What a polar loop and a greasy helix ask of a nanobody

Some binding sites are uniformly oily, and almost any well-shaped hydrophobic patch will do. This one is mixed. Part of it is made of loops carrying histidines, tyrosines and charged side chains, which want partners for their hydrogen bonds and charges. Right beside them lie helices that offer leucine and phenylalanine, which prefer to be covered by something nonpolar. A binder has to serve both at once, and a side chain that suits one part may be wasted, or harmful, a few ångströms away.

The target is a bacterial protein-tyrosine-phosphatase, a member of the enzyme family that removes phosphate from tyrosine side chains. The binder is a nanobody, a single antibody domain that reaches its target mostly through three loops, CDR1, CDR2 and CDR3. Structures and outcomes alike are computed here, not measured, so whether any of these designs really binds is unknown.

Target sequence: MTEKKHRILFVCMGNICRSPTAEGLLIEKVNAENTSLKYEIDSCGTHDYHLGHPPDARSQEAAAQRGIDLSDLRSRKIRSSDFEYFDLILVMDNLNRENLMHLCPDDHKYKIKLMLDYLPGHSLDEVPDPYYGGDRGFEEVLDILEEAIEALYEDLC

Starting nanobody: QVQLVESGGGSVQAGGSLRLSCAASGSDDIVFSMGWYRQAPGKQRELVAAIDIVGSPYYADFVKGRFTISRDNAKNTVYLQMNSLKPEDTAVYYCKAEVIKRDSDYYSYDYWGQGTQVTVSS

Backbone model:
Amino acid sequence: MTEKKHRILFVCMGNICRSPTAEGLLIEKVNAENTSLKYEIDSCGTHDYHLGHPPDARSQEAAAQRGIDLSDLRSRKIRSSDFEYFDLILVMDNLNRENLMHLCPDDHKYKIKLMLDYLPGHSLDEVPDPYYGGDRGFEEVLDILEEAIEALYEDLC
Amino acid sequence: QVQLVESGGGSVQAGGSLRLSCAASGSDDIVFSMGWYRQAPGKQRELVAAIDIVGSPYYADFVKGRFTISRDNAKNTVYLQMNSLKPEDTAVYYCKAEVIKRDSDYYSYDYWGQGTQVTVSS
């Protein structure tokens, strides 16, 4: 029996706030559980506005306070090959999803899901974009994504 | 191939307004995003504003609420309303369109307009 490898891609608009935070959180989770060899984890953006930039300093600071180092991550735009390679493509909000539906071949669209589909009882349906908000927005994103990543990990096991 | 036709540039005094437009033609492919970049002499080309096919705008930090981007998907036309113009806004403004070929293994193509001069005098 071939052991299943989980190939997971997190997607937001710019790949500097929400999606790299989700990537870092899942990487930490699989490392803590000693299951990292069963996963390939990456993040990207629907747009190239921040191409090659590290995560937003505010995202990095909020993550670092929780022991998560995002400093080596760099923004990239989604590639057509990503839709074939990854098994699960997790978008942060409905605008991300709608944009990806314009980019994704029909036979791979089933892979695209909202991150918060893993928290069906939550008061929010989407991970809010913290970019134009104050520091509280970045902590809120971390809180939501931590909960969602825990639920995601339990589902994949 | 996609052709981009820009208009609306010119000269104004500081505090004035200009409206740029850019129409994309010549393709049945998806125009995923359209936007404006600018380049002043001796500087690198930089993003000013962009808007995607779902109508979500993005603005560079230096815009600070002075510019508004909008898009007419039926005409494949993007508009940039530029208010409260400053001398540092003086540059050549280029329209960019990102076009996706849905039936290929191929990524997006970027198309650029010829540029239109915006000059803001003190």
């Amino acid at each position: 029996m071939t052991e299943k490898k989980h190939r997971i891609l997190f997607v937001c608009m710019g790949n500097i706030c929400r999606s790299p935070t989700a990537e870092g959180l899942l990487i930490e989770k699989v490392n803590a559980e000693n299951t990292s060899l069963k996963y390939e984890i990456d993040s990207c953006g629907t747009h190239d506005y921040h191409l090659g930039h590290p995560p937003d300093a505010r995202s990095q600071e909020a993550a670092a306070q929780r022991g998560i180092d995002l400093s080596d991550l760099r923004s990239r735009k989604i590639r057509s090959s990503d839709f074939e390679y990854f098994d699960l493509i997790l978008v942060m909000d409905n605008l991300n999803r709608e944009n990806l539906m314009h980019l994704c071949p029909d036979d791979h669209k089933y892979k695209i899901k909202l991150m918060l589909d893993y928290l069906p009882g939550h008061s929010l349906d989407e991970v809010p974009d913290p970019y134009y908000g104050g520091d509280r927005g970045f902590e809120e994103v971390l809180d939501i994504l931590e909960e969602a990543i825990e639920a995601l990990y339990e589902d994949l096991c | 191939q996609v052709q981009l036709v820009e208009s609306g540039g010119g000269s104004v005094q500081a505090g004035g307004s200009l409206r740029l437009s850019c129409a994309a033609s010549g393709s049945d492919d998806i125009v995923f995003s359209m936007g404006w970049y600018r380049q002043a002499p001796g500087k690198q080309r930089e993003l000013v504003a962009a808007i995607d096919i779902v109508g979500s705008p993005y603005y560079a930090d230096f815009v600070k609420g002075r510019f508004t981007i909008s898009r007419d998907n039926a005409k494949n036309t993007v508009y940039l309303q530029m208010n409260s113009l400053k001398p540092e806004d003086t540059a050549v403004y280029y329209c960019k369109a990102e076009v996706i070929k849905r039936d290929s293994d191929y990524y997006s193509y970027d198309y650029w307009g010829q540029g239109t001069q915006v000059t803001v005098s003190s």

Numbering simply counts along each chain, so the nanobody positions do not follow the usual antibody schemes. In the starting model, the binder's F32 in CDR1 lies against the target's H47, N99 and L103. In CDR2, D52 hydrogen-bonds to H47 and N99, I53 covers H102, V54 rests on E98 and N99, and Y58 meets M13, Y49 and H50. In CDR3, E98 forms a salt bridge with the target's K77, while I100 leans on L103. Each mutant below is built on the best design so far and compared with it.

The first mutant carries two mutations, F32Y in CDR1 and Y109E in CDR3. It is a predicted gain, and both mutations are carried forward. Y32 keeps the contacts F32 had with the target's H47, N99 and L103, and its side chain adds a hydrogen bond to the backbone of T46. Residue 109 has no steady target contact before or after. The new hydrogen bond is a plausible reason for the gain, but the two mutations are not separated, so neither can claim it.

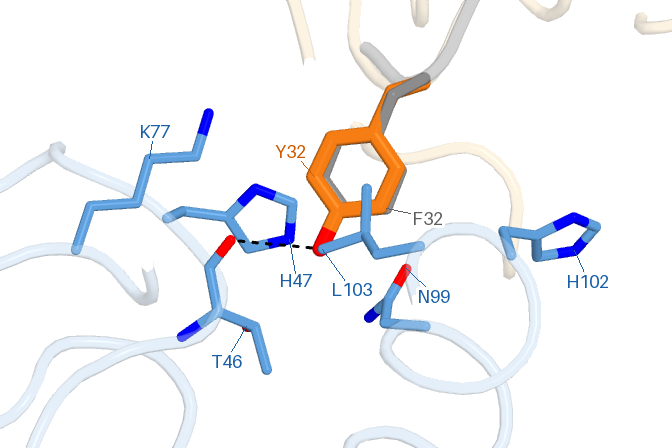
Close-up of F32Y, with the old side chain in gray, the new one in orange and the target's T46, H47, N99 and L103 among the residues in blue. Each close-up shows one of several predicted models, with close polar atoms joined by dashes; the text counts only contacts that most of the models share.

Next comes Y58F in CDR2, which removes one hydroxyl from a ring lying against the target's Y49, H50 and Y131. Predicted affinity is essentially unchanged, and Y58 stays. F58 still covers Y49 and H50, though it loses Y131, and the neighboring Y59 loses a backbone hydrogen bond to Y132. The aromatic ring probably matters more here than its hydroxyl.

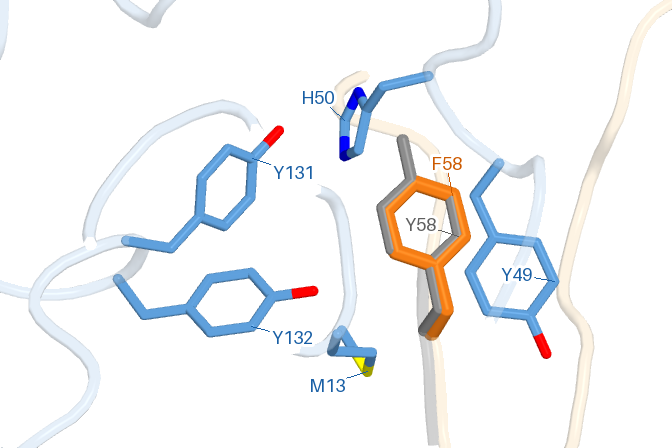
Close-up of Y58F beside the target's M13, Y49, H50, Y131 and Y132.

I30D puts a negative charge at the edge of CDR1, where I30 only grazes the target's H102. The calculation favors it, and D30 joins the best design so far. The new side chain touches H102 as lightly as the old one did. Elsewhere, the binder's R102 now hydrogen-bonds to the backbone of the target's H102. An acid may simply suit this polar edge better than an oily isoleucine, although so thin a contact cannot prove it.

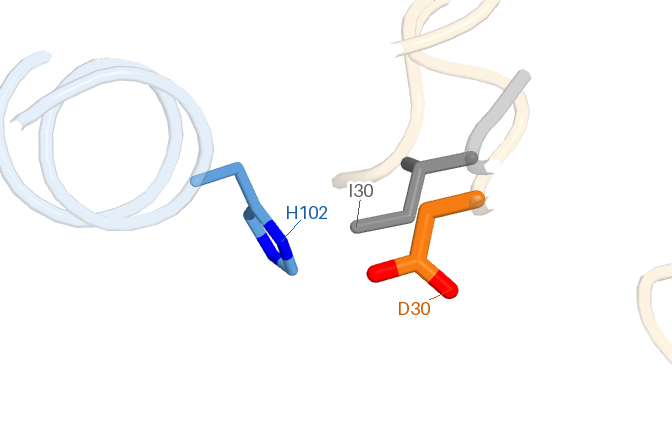
Close-up of I30D near the target's H102.

In CDR2, I53 rests on that same H102, and I53Q swaps its hydrocarbon side chain for a polar amide of similar length. A large predicted loss follows, so I53 stays. The model no longer settles on a dependable placement for Q53, which leaves no new contacts to interpret. The likely problem is polarity, since glutamine gives up the nonpolar surface that isoleucine lays against the histidine ring.

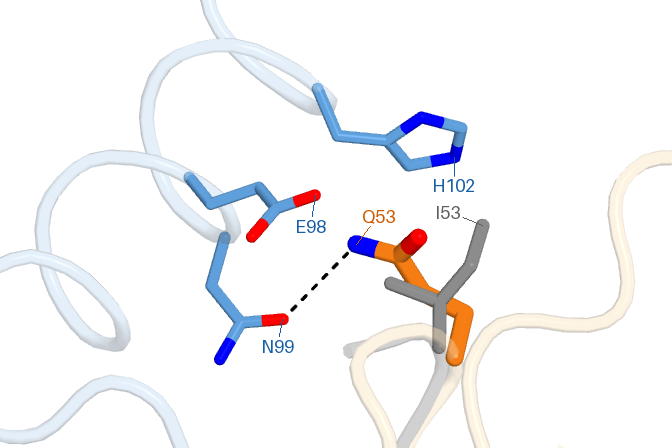
Close-up of I53Q with the target's E98, N99 and H102.

S108L works in CDR3, where the small S108 just reaches the target's K77. This mutant is expected to enhance affinity, and L108 is carried forward. The leucine makes only light contact with K77 and L103, but the loop around it changes too: the side chains of D105 and Y106 both hydrogen-bond to S80, Y106 through the target's backbone. Less helpfully, the binder's E98 now sits near D48, another negative charge. A larger nonpolar side chain near L103 is a reasonable source of the gain.

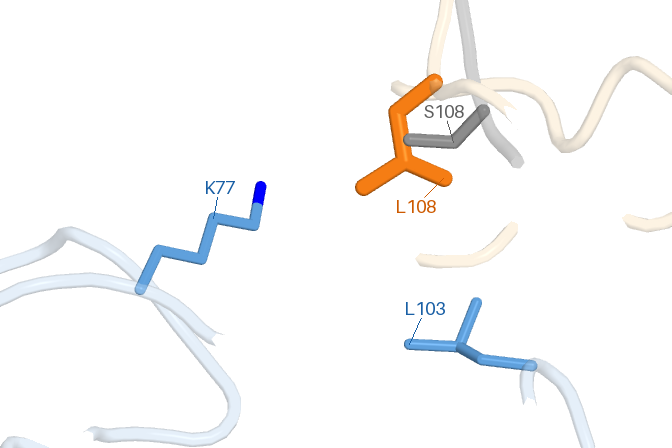
Close-up of S108L next to the target's K77 and L103.

Y32K returns to CDR1 and replaces the tyrosine that touches H47, N99 and L103 and hydrogen-bonds to the backbone of T46. Predicted affinity drops sharply, and Y32 remains. No reliable position emerges for K32. Lysine is long enough to reach the surface, but it has no aromatic ring, and its charge is probably a poor match for a spot that includes L103.

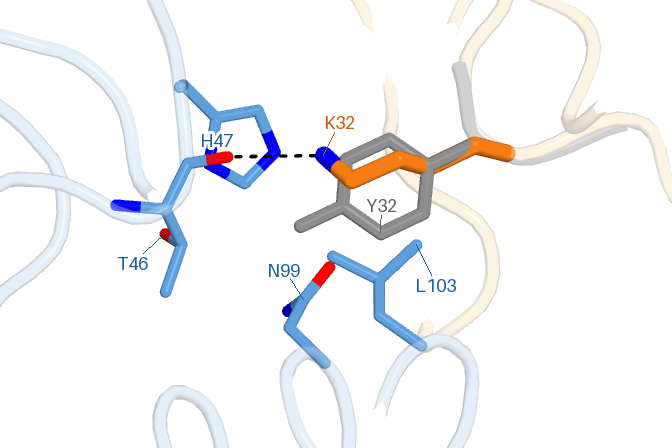
Close-up of Y32K with the target's T46, H47, N99 and L103.

Y58R exchanges the CDR2 ring over the target's Y49 and H50 for a long, positively charged side chain. It is strongly disfavored by the calculation, so the tyrosine is kept. On contacts alone this is a surprise. R58 touches M13, Y49 and Y131, hydrogen-bonds to H50 and forms a salt bridge with D129, while L108 gains contact with K77. The listed contacts do not explain the loss, a reminder that more contacts need not mean a better predicted binder.

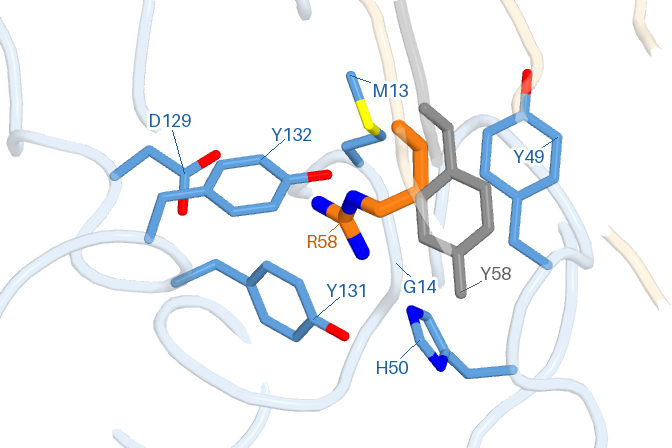
Close-up of Y58R among the target's M13, Y49, H50, D129 and Y131.

Y32G takes the side chain at position 32 away altogether. That too is a large predicted loss, and the best design so far is unchanged. With G32 the model finds no trustworthy arrangement at this spot. Glycine can supply neither the ring that covers H47, N99 and L103 nor the side-chain hydrogen bond to T46, which is probably enough to account for the result.

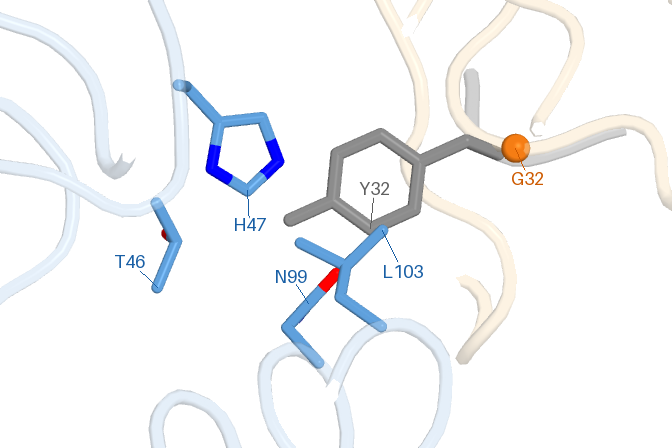
Close-up of Y32G with the target's T46, H47, N99 and L103.

D52T turns to the CDR2 aspartate that hydrogen-bonds to the target's H47 and N99. The swap keeps a side chain able to hydrogen-bond but drops the negative charge. It is expected to reduce affinity severely, and D52 stays. T52 touches both residues yet hydrogen-bonds only to N99. Other contacts go as well: Y32 with H47, V54 with L95, and the hydrogen bond from Y106 to S80. Losing the charge beside H47 is a likely cause.

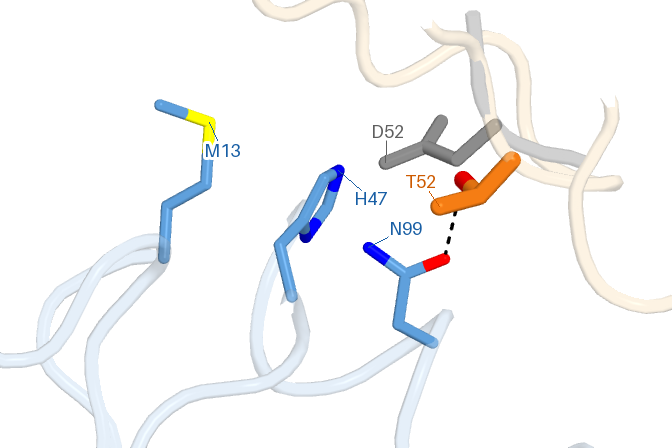
Close-up of D52T with the target's M13, H47 and N99.

D30N makes a finer change, turning the CDR1 acid near H102 into its uncharged amide at almost the same size. Predicted affinity decreases, plainly but not drastically, and D30 is retained. N30 has no steady contact with the target, whereas D30 at least brushes H102. Because the two side chains are so alike in size, the negative charge itself seems to be what helps at this edge.

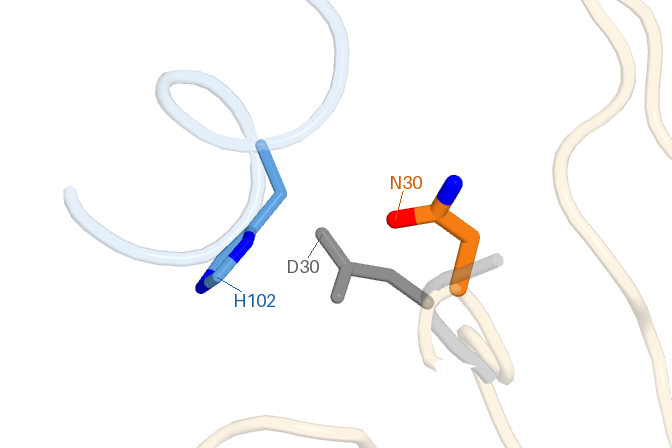
Close-up of D30N near the target's H102.

D105A trims the CDR3 aspartate that hydrogen-bonds to the target's S80, leaving a short methyl group. The outcome is level with the best design so far, which keeps D105. A105 scarcely reaches S80, and the hydrogen bond is gone. That bond seems to add little to the prediction, perhaps because a contact at a polar surface replaces one with water.

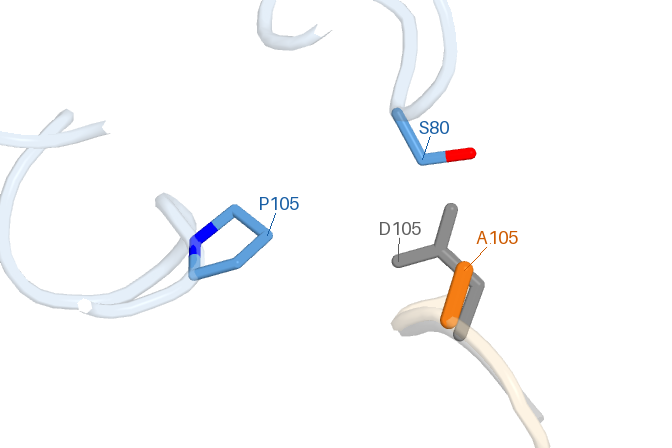
Close-up of D105A with the target's S80 and P105.

D52E keeps the negative charge in CDR2 but lengthens the side chain by one carbon. The result is another large predicted loss, and D52 is untouched. The model gives no dependable placement for E52 against H47 and N99. Since the charge is the same, the extra length is the natural suspect: this spot appears to want an acid of aspartate's size.

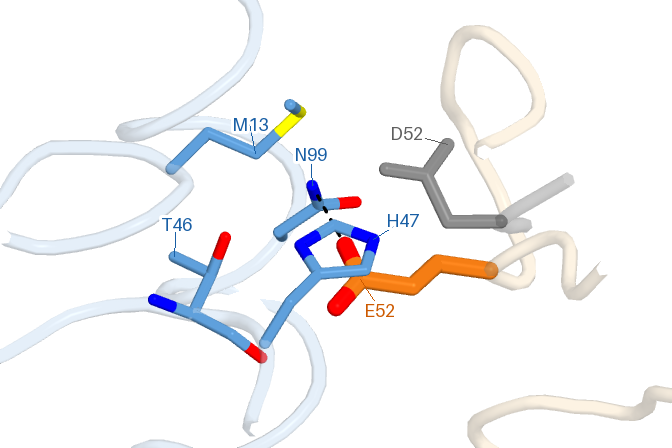
Close-up of D52E with the target's M13, T46, H47 and N99.

V54G strips the side chain from the CDR2 valine that covers the target's L95, E98 and N99. Affinity is predicted to fall steeply, so V54 stays in place. G54 keeps only slight contact with the same three residues, and a new contact between D52 and N99 does not make up for it. The missing nonpolar bulk, particularly over L95, is the probable reason.

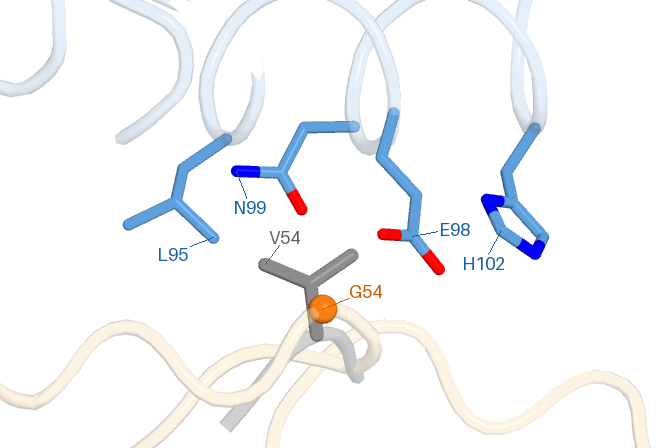
Close-up of V54G with the target's L95, E98, N99 and H102.

The next mutant pairs D52V in CDR2 with Y106H in CDR3, where Y106 touches the target's S80, F83 and L103 and hydrogen-bonds to the backbone of S80. Together they bring a steep predicted loss, and neither is kept. Both new side chains lack a reliable placement. Valine cannot replace aspartate's charge or hydrogen bonds, which may be part of the story, but the pair leaves the share of each mutation unknown.

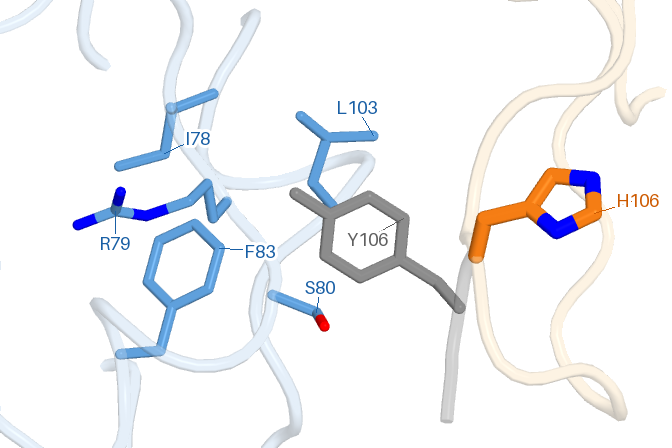
Close-up of Y106H, laid onto the earlier design's pose, with the target's I78, R79, S80, F83 and L103.

Y58F now gets a second look, on a background that has since gained D30 and L108. Once more the calculation sees no real difference, and Y58 is kept. F58 covers Y49 and H50 as the tyrosine does, and this time it also touches Y131. The conclusion holds on both backgrounds: a ring is useful here, and the hydroxyl looks optional.

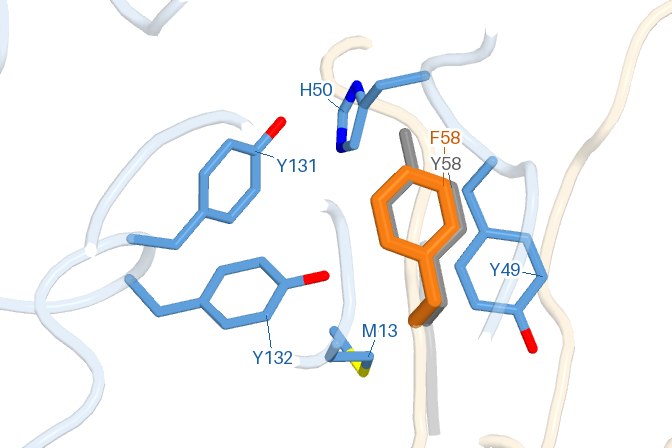
Close-up of Y58F, on the later background, with the target's M13, Y49, H50, Y131 and Y132.

D52N is the closest neutral copy of the CDR2 aspartate, nearly identical in size. The calculation disfavors it heavily, and D52 remains. N52 still lies against H47 but has lost the hydrogen bonds to H47 and N99, and Y32 loses its contact with N99. With size nearly constant, the missing negative charge is the most likely explanation.

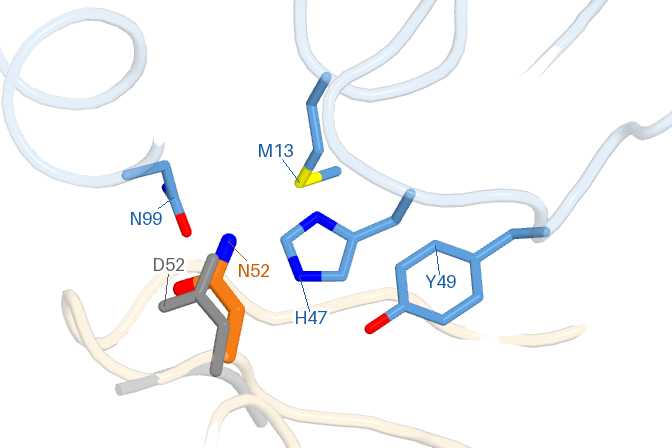
Close-up of D52N with the target's M13, H47, Y49 and N99.

Y106F removes the hydroxyl from the CDR3 tyrosine while leaving its ring. Predicted affinity barely moves, and the tyrosine stays. F106 still covers S80, F83 and L103, though its hydrogen bond to S80 disappears, as does the one from D105. As with D105A, hydrogen bonds to S80 look dispensable, while the aromatic contact is preserved.

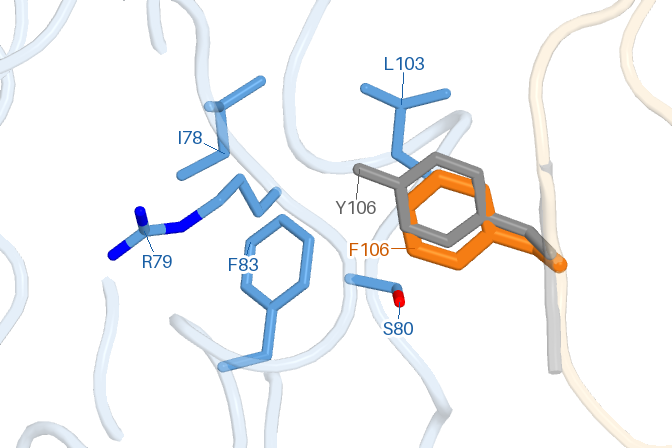
Close-up of Y106F with the target's I78, R79, S80, F83 and L103.

V54Y and Y106K are made together, placing a bulky ring in CDR2 and a charged chain in CDR3. The pair is a severe predicted loss, and the best design so far stands. Neither new side chain has a dependable placement. Lysine lacks the ring that Y106 lays against F83 and L103, and tyrosine is much larger than valine, but which mutation does the damage cannot be told.

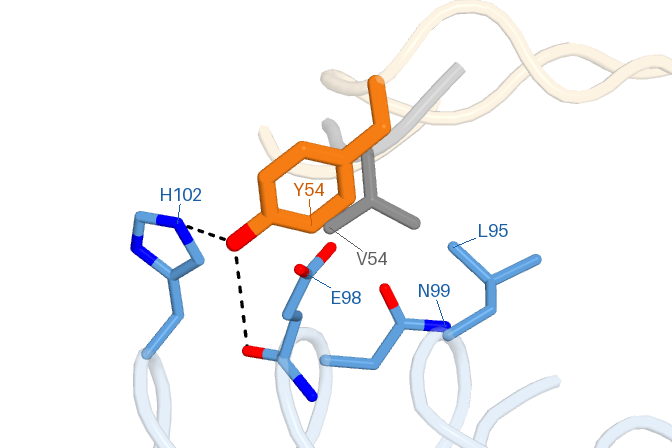
Close-up of V54Y with the target's L95, E98, N99 and H102.

The overall best is therefore the mutant that took in S108L. It differs from the start by I30D, F32Y, S108L and Y109E, and its predicted affinity is far better than the starting design's.

Final nanobody: QVQLVESGGGSVQAGGSLRLSCAASGSDDDVYSMGWYRQAPGKQRELVAAIDIVGSPYYADFVKGRFTISRDNAKNTVYLQMNSLKPEDTAVYYCKAEVIKRDSDYYLEDYWGQGTQVTVSS

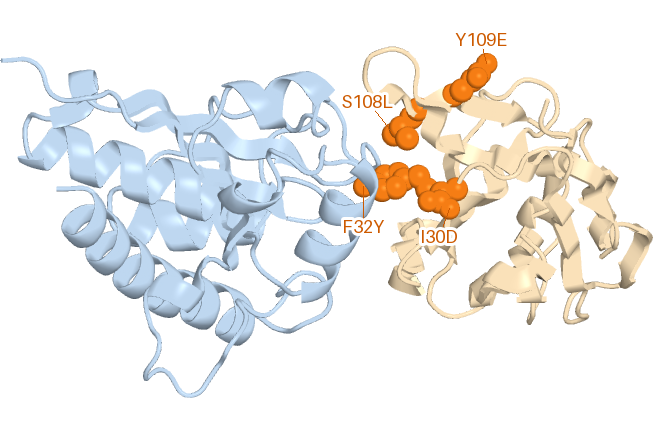
The whole final complex, with the target in pale blue, the binder in pale orange and the side chains that differ from the start as orange spheres.

What does this target want from a binder? The predictions favor, above all, a short acid at position 52, facing the target's H47 and N99. Neutral threonine and asparagine fare badly, and so does the longer glutamate. Next to it, the predictions favor nonpolar side chains: isoleucine at 53 over H102, where glutamine fails, and valine at 54 over L95, E98 and N99, where glycine leaves too little. Whether a large ring at 54 is harmful in itself remains open, because tyrosine was tried only alongside Y106K.

Aromatic rings suit three positions. At 32, tyrosine is the best choice seen, with lysine and glycine both strongly disfavored; its edge over phenylalanine is less certain, since that change came with Y109E. At 58, tyrosine and phenylalanine are equivalent and arginine is poor despite its many contacts. At 106, tyrosine and phenylalanine again score alike, while histidine and lysine appear only in losing pairs and cannot be judged alone.

At the edges, the predictions favor a negative charge at 30, near H102, and leucine over serine at 108, near K77 and L103. The hydrogen bond from D105 to S80 seems expendable, and the value of E109 is unresolved. The things to avoid are neutralizing or lengthening D52, stripping side chains from 32 or 54, putting a polar amide at 53, and trusting a new salt bridge to pay for a lost ring.